# Side-chain variants of a minibinder against a DUF1508 protein

The surface covered by the binder comprised a stretch of strand, the loops beside it and one face of the C-terminal helix of the target, a DUF1508 domain-containing protein from Burkholderiaceae. All structures and outcomes described here were computed, and none was measured experimentally.

Target sequence: MIRRDFFFIELLIEKLDAGLYEWRAEPRGGGAVLVQGNGESIEDCIRGARSILGASDGVELRYDSYCAGTFTGTEINENPALYATKAGDLARYFKAVEASLD

Starting sequence of the 94-residue minibinder: MFDEIMSYIKNYLRTGDFEKLKSFYENNPIIREMDGGSFDKAKEVFPGLSSKDIEAALLFRAIMKNVLEKGYSEEAIKKALKILLEALKKIKAQ

This is the structural model for those sequences.
């Protein structure tokens, strides 16, 4: 794809404890945090990021450092639960792979 | 696309030739379009893609991106790709 001046962000979600998640949105390629917050679940974090997601042309979604993929902000906002599940499933997948090697 | 992804994974698991699989991931034009955050663009440019093709490509892309970023051992890569292959078989059976 030929890239144009799209507003492309990374949405990073981290689990700190049971029921306590942190999220932040950063521009792709680095820079200052655009907006951040907390949530009680991955889905809650995605819903908290709704405005910045809606303003973006593309989003790289990460949970616990694992990349769940790249999506449009519109896709994610249309079904936050689906993308929370995708992010959680991918992290569990790689954590299970890593654990099986110990 | 779906069958092509499965074929490259199977070949890697059989031969250990990770560079061939990596090259496919890095150079495939459909996967590159998706990497640019332009899923709707990829469907527009490649209108013959089925929903299963897209699902397979997105899953493959996510797995390969993590494998390459995390620097997993060969053992971990093989484990991850075996699980991915089983997931793709389930998608195909739908």
């Amino acid at each position: 794809m030929i890239r144009r001046d799209f507003f492309f962000i990374e949405l990073l979600i981290e689990k700190l404890d049971a029921g306590l998640y942190e999220w932040r949105a950063e521009p792709r390629g680095g820079g200052a945090v655009l907006v951040q917050g907390n949530g009680e679940s991955i889905e809650d974090c995605i819903r908290g990021a709704r405005s910045i997601l809606g303003a973006s042309d593309g989003v790289e979604l990460r949970y616990d450092s694992y990349c769940a993929g790249t999506f449009t902000g519109t896709e994610i906002n249309e079904n936050p639960a689906l993308y929370a599940t995708k992010a959680g499933d991918l992290a569990r997948y790689f954590k299970a792979v890593e654990a099986s090697l110990d | 696309m779906f069958d092509e992804i499965m074929s490259y994974i199977k070949n890697y698991l059989r031969t250990g030739d990770f560079e061939k699989l990596k090259s496919f991931y890095e150079n495939n034009p459909i996967i590159r379009e998706m990497d640019g955050g332009s899923f709707d663009k990829a469907k527009e440019v490649f209108p013959g893609l089925s929903s299963k093709d897209i699902e397979a490509a997105l899953l493959f892309r996510a797995i390969m991106k993590n494998v390459l970023e995390k620097g997993y051992s060969e053992e971990a890569i093989k484990k991850a790709l075996k699980i991915l292959l089983e997931a793709l078989k389930k998608i195909k059976a739908q």

In the starting model, binder helix 5 lay against the target segment from Ser65 to Thr70, beside the charged target residues Glu60 and Arg62. Binder helices 5 and 6 and their connecting loop also covered Tyr93, Phe94, Glu98 and Leu101 on the target helix. In each trial, a script made one or two swaps in the reference, meaning the best design so far, and the variant was compared with it.

## Helix 5 and the margins of the interface

Trial 1, R61E in helix 5, was predicted to be neutral. Binder Arg61 had rested against target Thr70 and formed a hydrogen bond with it, whereas the shorter glutamate hardly reached it. Binder Lys65 gained a hydrogen bond to Thr70, which may have compensated. The starting design remained the reference.

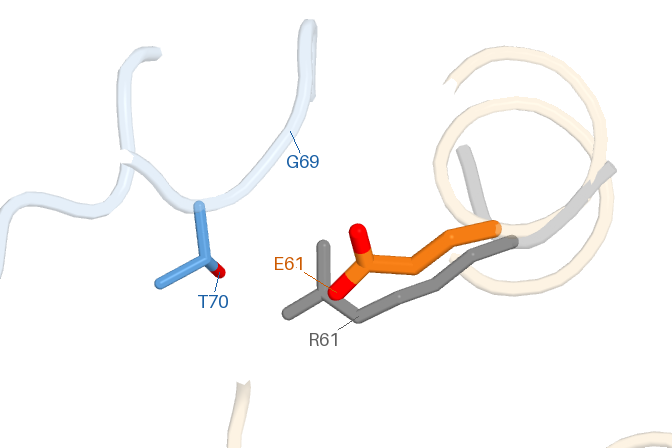
R61E is shown with target Gly69 and Thr70, with the old side chain in gray, the new one in orange and target residues in blue. In every panel, a dashed line is a polar contact in that particular model; the text counts only contacts that most of the models share.

Trial 2 combined G36K, in the loop before helix 4, with E75M in helix 6, and left predicted binding essentially unchanged. Lys36 only grazed target Phe6, Phe8 and Arg28, while Met75 lay against target Leu101 as the binder's glutamate had. Neither side chain found a substantial new partner, and neither was retained.

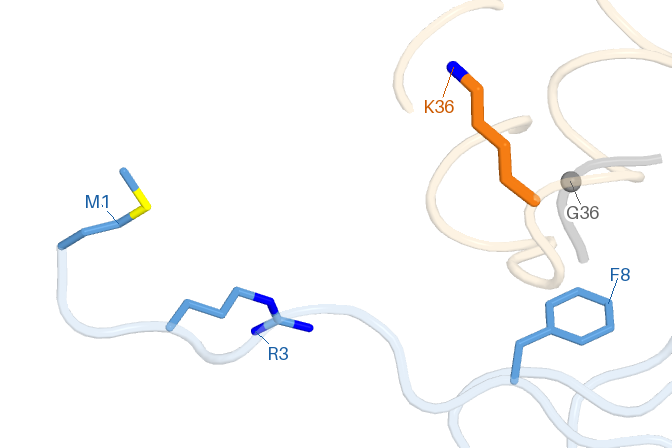
G36K is shown with target Met1, Arg3 and Phe8.

In trial 3, the helix 5 swaps A62L and K65T were predicted to impair binding. Leu62 made fuller contact with target Ala68 and Leu90 than alanine had, while Thr65 stayed against target Cys67 but lacked the lysine's salt bridge to target Glu60. The binder shifted, separating its Arg61 from target Thr70 and its Asn66 from target Tyr66. Added bulk at position 62 may have displaced the helix, but the effects of the two swaps could not be separated. Both were dropped.

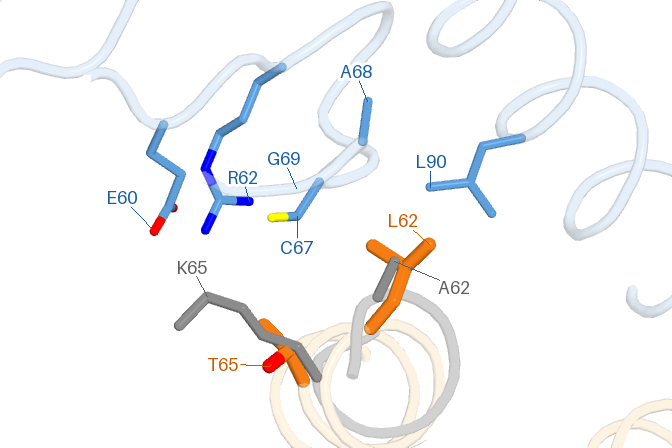
A62L and K65T are shown with target Glu60, Arg62, Cys67, Ala68, Gly69 and Leu90.

## The loop before helix 4, with sites in nearby helices

G36S, in trial 4, made no appreciable difference to the score and was not kept. Binder Gly36 had only brushed target Phe8, and serine made no persistent contact, so its hydroxyl apparently had no partner on the target.

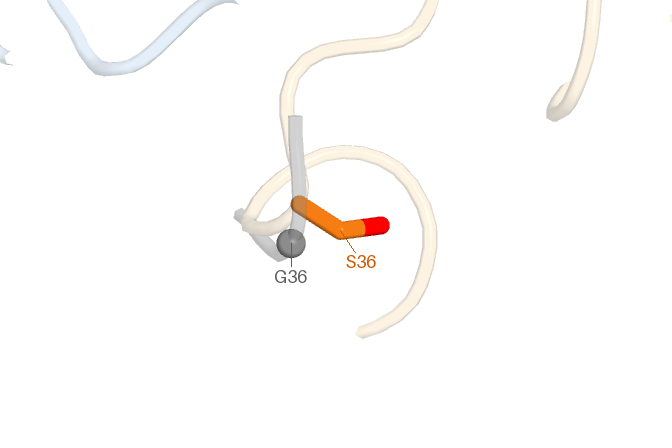
G36S is shown with the old binder superimposed on the new pose and no target residue near enough to be drawn.

Trial 5 introduced G37T at the next loop position and was predicted to be neutral. Glycine had made glancing contacts with target Phe8, Asp57, Gly58 and Thr70, and threonine remained just as loosely associated with Phe8 and Thr70. The loop tolerated a branched side chain here, but the reference did not change.

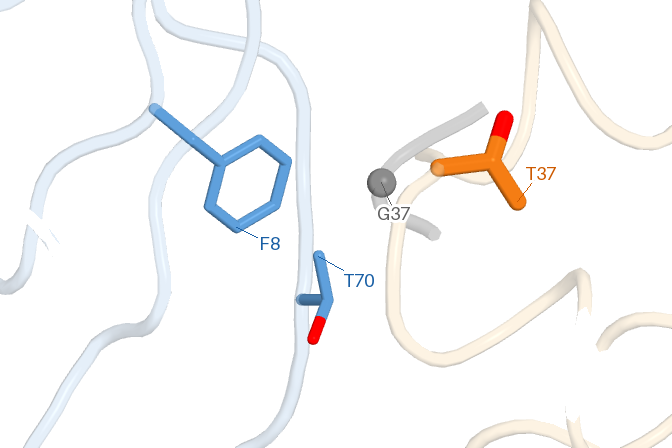
G37T is shown with target Phe8 and Thr70.

The pairing of R32I in helix 3 with G36V, in trial 6, was level with the reference by the score. Binder position 32 had no lasting target contact as either residue, and Val36 merely skimmed target Phe8, as glycine had. Elsewhere, binder Lys70 gained a hydrogen bond to the backbone of target Ser65, and binder Arg61 lost its packing against target Thr70. Neither swap was carried forward.

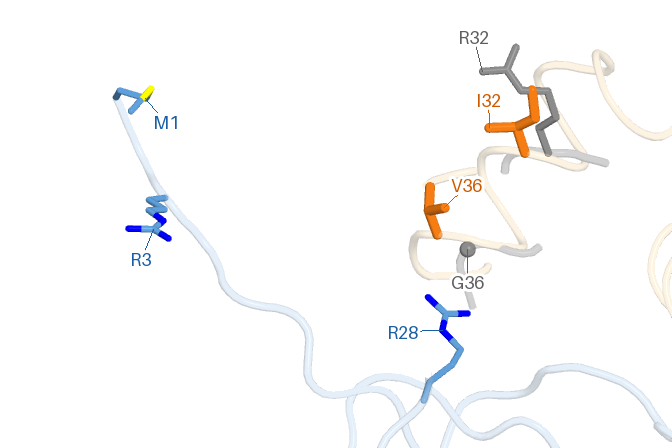
G36V and R32I are shown with target Met1, Arg3 and Arg28.

Trial 7, S38G in the same loop, was predicted to improve binding. Binder Ser38 had made no stable contact, whereas Gly38 lightly touched target Thr70, Phe71 and Glu75. Glycine permits close approach and backbone angles that other residues disfavor, so it may have let the loop settle nearer the target. The light contacts alone did not explain the gain. This variant became the reference.

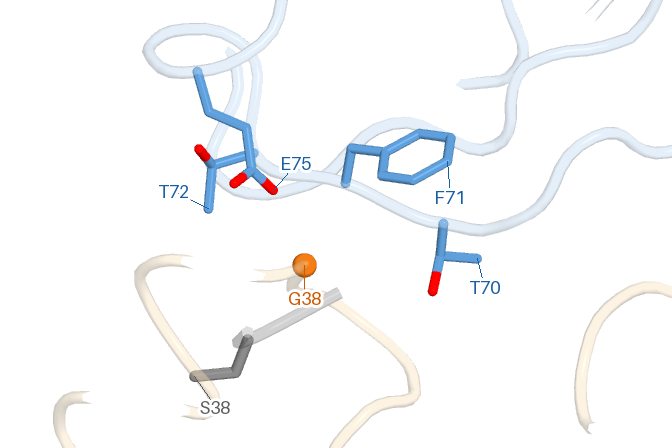
S38G is shown with target Thr70, Phe71, Thr72 and Glu75, with the old binder superimposed on the new pose.

Trial 8 tested E75M alone, and the predicted stability of the complex was about the same. Binder Glu75 had leaned on target Leu101, while methionine scarcely met it. A more hydrophobic side chain thus brought no advantage at this helix 6 site, despite the nonpolar neighbor, and glutamate was retained.

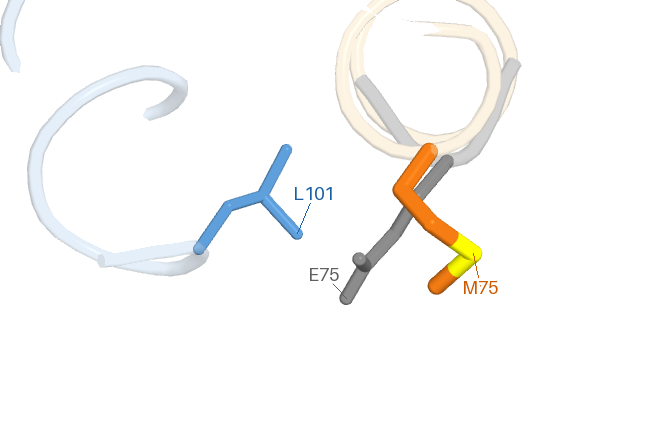
E75M is shown with target Leu101.

With D40H in helix 4 and L84I in helix 6, in trial 9, the modelled interface deteriorated. Binder Asp40 had made a backbone hydrogen bond to target Glu75, despite lying near the like charges of target Glu75 and Glu78. His40 lost that bond and lay against target Phe6 instead. Ile84 lost the leucine's slight contact with target Tyr93, which also lost its packing with binder Ile63 and its hydrogen bond to the backbone of binder Ala80. Either disturbed region could have been responsible, and the pair was discarded.

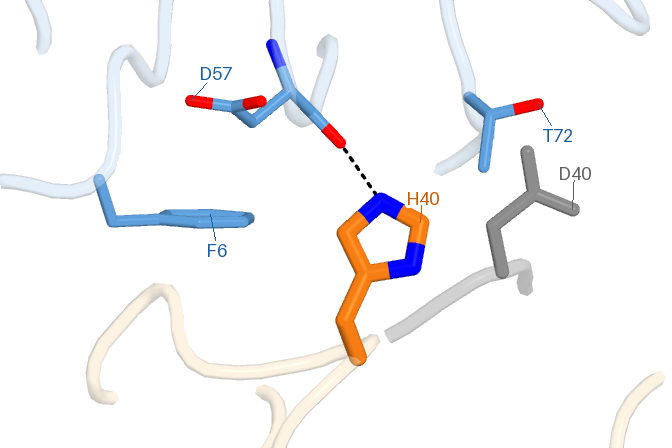
D40H is shown with target Phe6, Asp57 and Thr72, with the old binder superimposed on the new pose.

Trial 10 combined G37R with D40V and was predicted to destabilize the complex. Binder Gly37 had lain loosely along target Thr70, Phe71, Thr72 and Glu75, whereas Arg37 rested on target Phe6. Val40 removed the nearby negative charge but also lost the backbone hydrogen bond to target Glu75. That loss, shared with trial 9, suggested that the bond mattered more than the repulsion, although Asp40 was never replaced alone. The reference was unchanged.

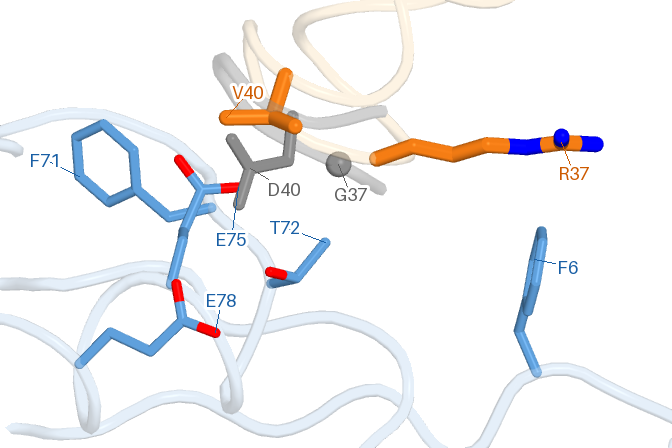
G37R and D40V are shown with target Phe6, Phe71, Thr72, Glu75 and Glu78.

In trial 11, G37M was predicted to improve binding greatly. Methionine made only light contacts, with the same target residues as glycine, and the gains appeared at its neighbors. Binder Asp35 now packed against target Phe8 and formed a hydrogen bond with target Thr70, which also bonded to the backbone of binder Gly36. Methionine may have favored a loop conformation that presented these groups to the target. Simply replacing glycine did not appear sufficient, since threonine had been neutral while Ser38 was present and arginine had been deleterious alongside D40V. G37M joined S38G in the reference.

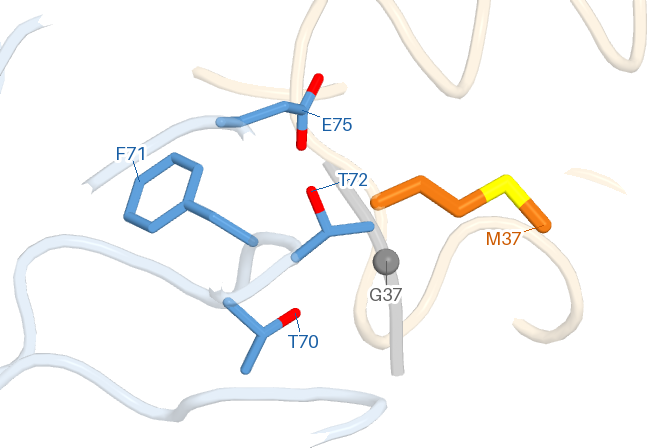
G37M is shown with target Thr70, Phe71, Thr72 and Glu75.

## Contacts along the target strand and helices

Trial 12, G36R with I63F in helix 5, was far inferior by the score. Binder Gly36 had formed backbone hydrogen bonds with target Thr70 and the main chain of target Thr72. Arg36 made neither and only brushed target Phe6, Phe8 and Arg28, while binder Asp35 and Gly38 lost their respective bonds to target Thr70 and Glu75. Phe63 kept the isoleucine's contacts with target Tyr93 and Phe94 and added Leu90. Position 36 had tolerated larger residues earlier but may have needed glycine once the loop was seated, although a penalty from Phe63 could not be excluded. Neither swap was kept.

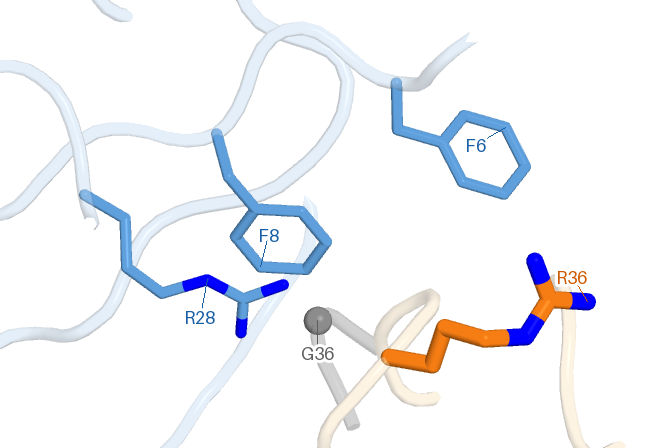
G36R is shown with target Phe6, Phe8 and Arg28, with the old binder superimposed on the new pose.

K70H, at the end of helix 5, was predicted to be strongly deleterious in trial 13. Binder Lys70 had formed a hydrogen bond with target Ser65 while lying against target Tyr66. Histidine bonded to the Ser65 backbone but lost the tyrosine contact. Lysine probably suited this site because its long, flexible chain could cover the aromatic ring and still deliver a polar tip to the serine. It stayed in the reference.

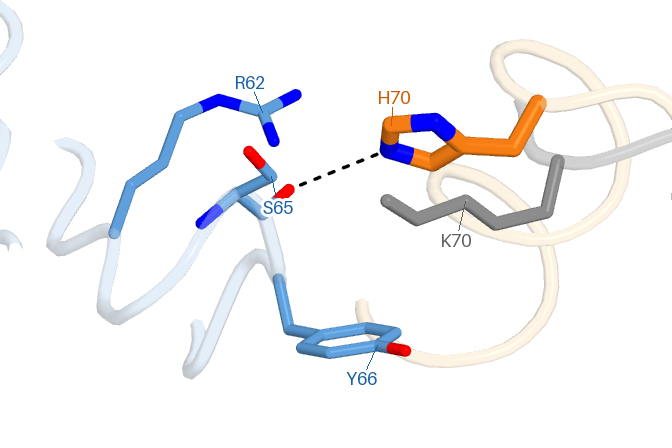
K70H is shown with target Arg62, Ser65 and Tyr66.

In trial 14, F39Y in helix 4 left the modelled interface about as favorable as before. Both aromatic side chains made only marginal contact with target Glu75, and the added hydroxyl formed no hydrogen bond to the target. Phenylalanine was retained.

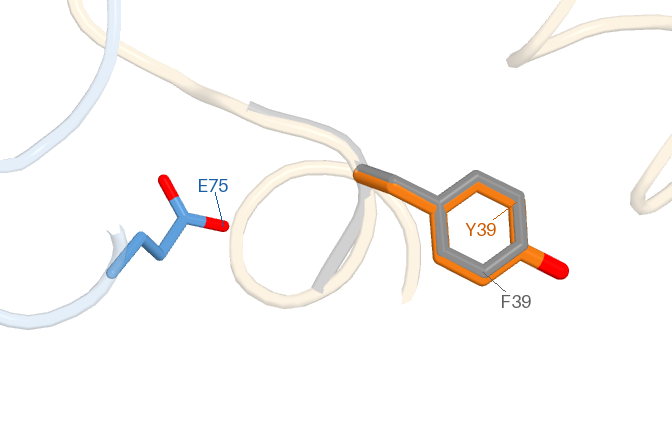
F39Y is shown with target Glu75.

Trial 15 paired K65I in helix 5 with A87L in helix 6 and was predicted to stabilize the complex. Binder Lys65 had formed a salt bridge with target Glu60 but had also lain near the positive charges of target Arg28 and Arg62. Isoleucine removed both attraction and repulsion while staying against target Cys67. Leu87 reached target Tyr93, which alanine had not, and the backbone of binder Leu84 gained a hydrogen bond to that tyrosine. Relief of repulsion and fuller coverage of the ring were both plausible causes, but neither swap was tested alone. Both entered the reference.

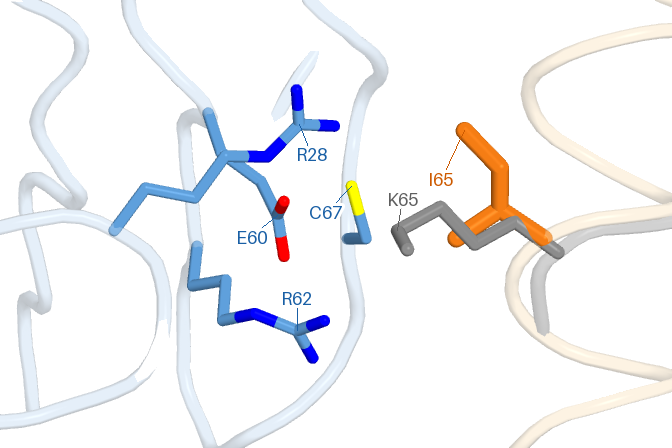
K65I is shown with target Arg28, Glu60, Arg62 and Cys67.

D35N in the loop and L84F in helix 6, combined in trial 16, were predicted to impair binding. Asn35 preserved the aspartate's contacts with target Phe8 and Thr70, but the salt bridge to target Arg28 became a hydrogen bond. Phe84 kept the backbone bond to target Tyr93 and added no packing of its own. The cost may have come from the lost charge pairing, the bulkier ring or both, and the variant was set aside.

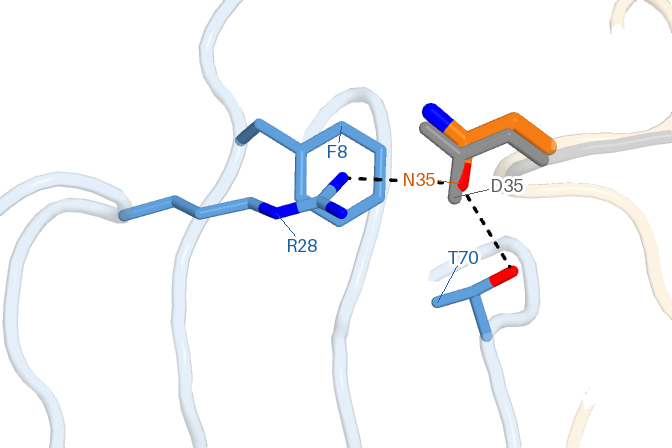
D35N is shown with target Phe8, Arg28 and Thr70.

Trial 17, the charge reversal K41E in helix 4, was predicted to be neutral. Like lysine, glutamate lay against target Thr72 and made a backbone hydrogen bond to target Glu75. Neither interaction required a particular charge, which probably explained the tolerance. The swap was not adopted.

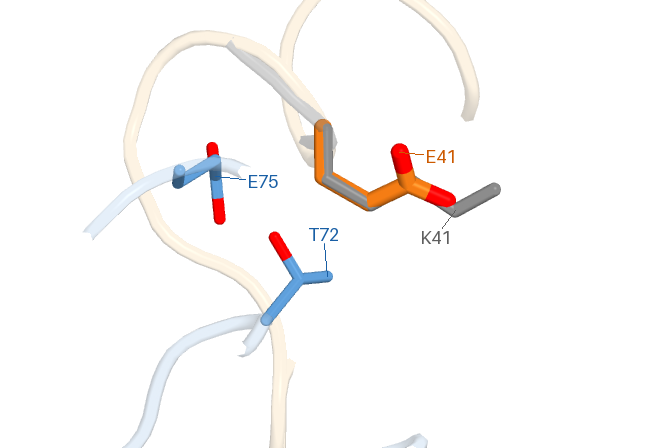
K41E is shown with target Thr72 and Glu75.

## The interface as a whole

The best design overall was the variant from trial 15, which carried G37M, S38G, K65I and A87L. It was far superior to the starting design by the score, and its interface was predicted with confidence.

Final sequence: MFDEIMSYIKNYLRTGDFEKLKSFYENNPIIREMDGMGFDKAKEVFPGLSSKDIEAALLFRAIMINVLEKGYSEEAIKKALKILLELLKKIKAQ

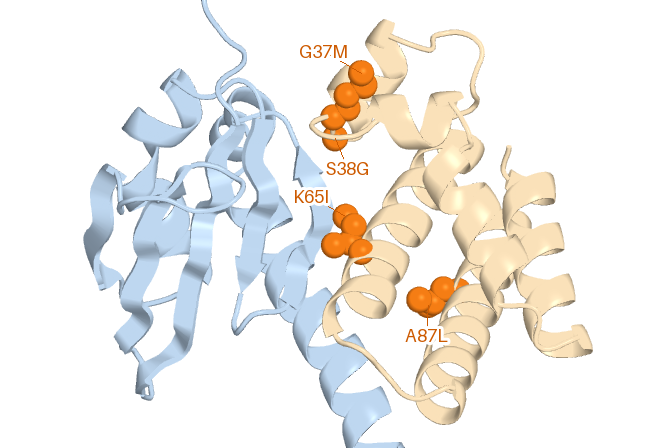
The final complex is shown with the target in pale blue, the binder in pale orange and side chains that differ from the start as orange spheres.

The predictions favored a binder that covered the target's C-terminal helix with largely nonpolar side chains. Binder Ile63, Ile83 and Leu87 met target Tyr93, while binder Ile63, Val67 and Tyr72 met target Phe94. Along the target strand, the favored design combined hydrophobic Ile65 with polar Arg61, Asn66 and Glu69, which bonded to target Thr70, the Cys67 backbone and Arg62, respectively. At binder position 70, the long chain and polar tip of lysine were strongly preferred to histidine.

In the binder loop, the predictions favored methionine at position 37 between glycines at 36 and 38, apparently to position the backbone for hydrogen bonds to target Thr70, Thr72 and Glu75. They also supported keeping binder Asp35, Asp40, Ala62 and Leu84, although that evidence came only from paired swaps. Binder positions 39, 41, 61 and 75 tolerated the replacements tried. The changes to avoid, by these predictions, were those that broke the seated loop's backbone bonds, displaced helix 5 or gave up packing on target Tyr66 or Tyr93.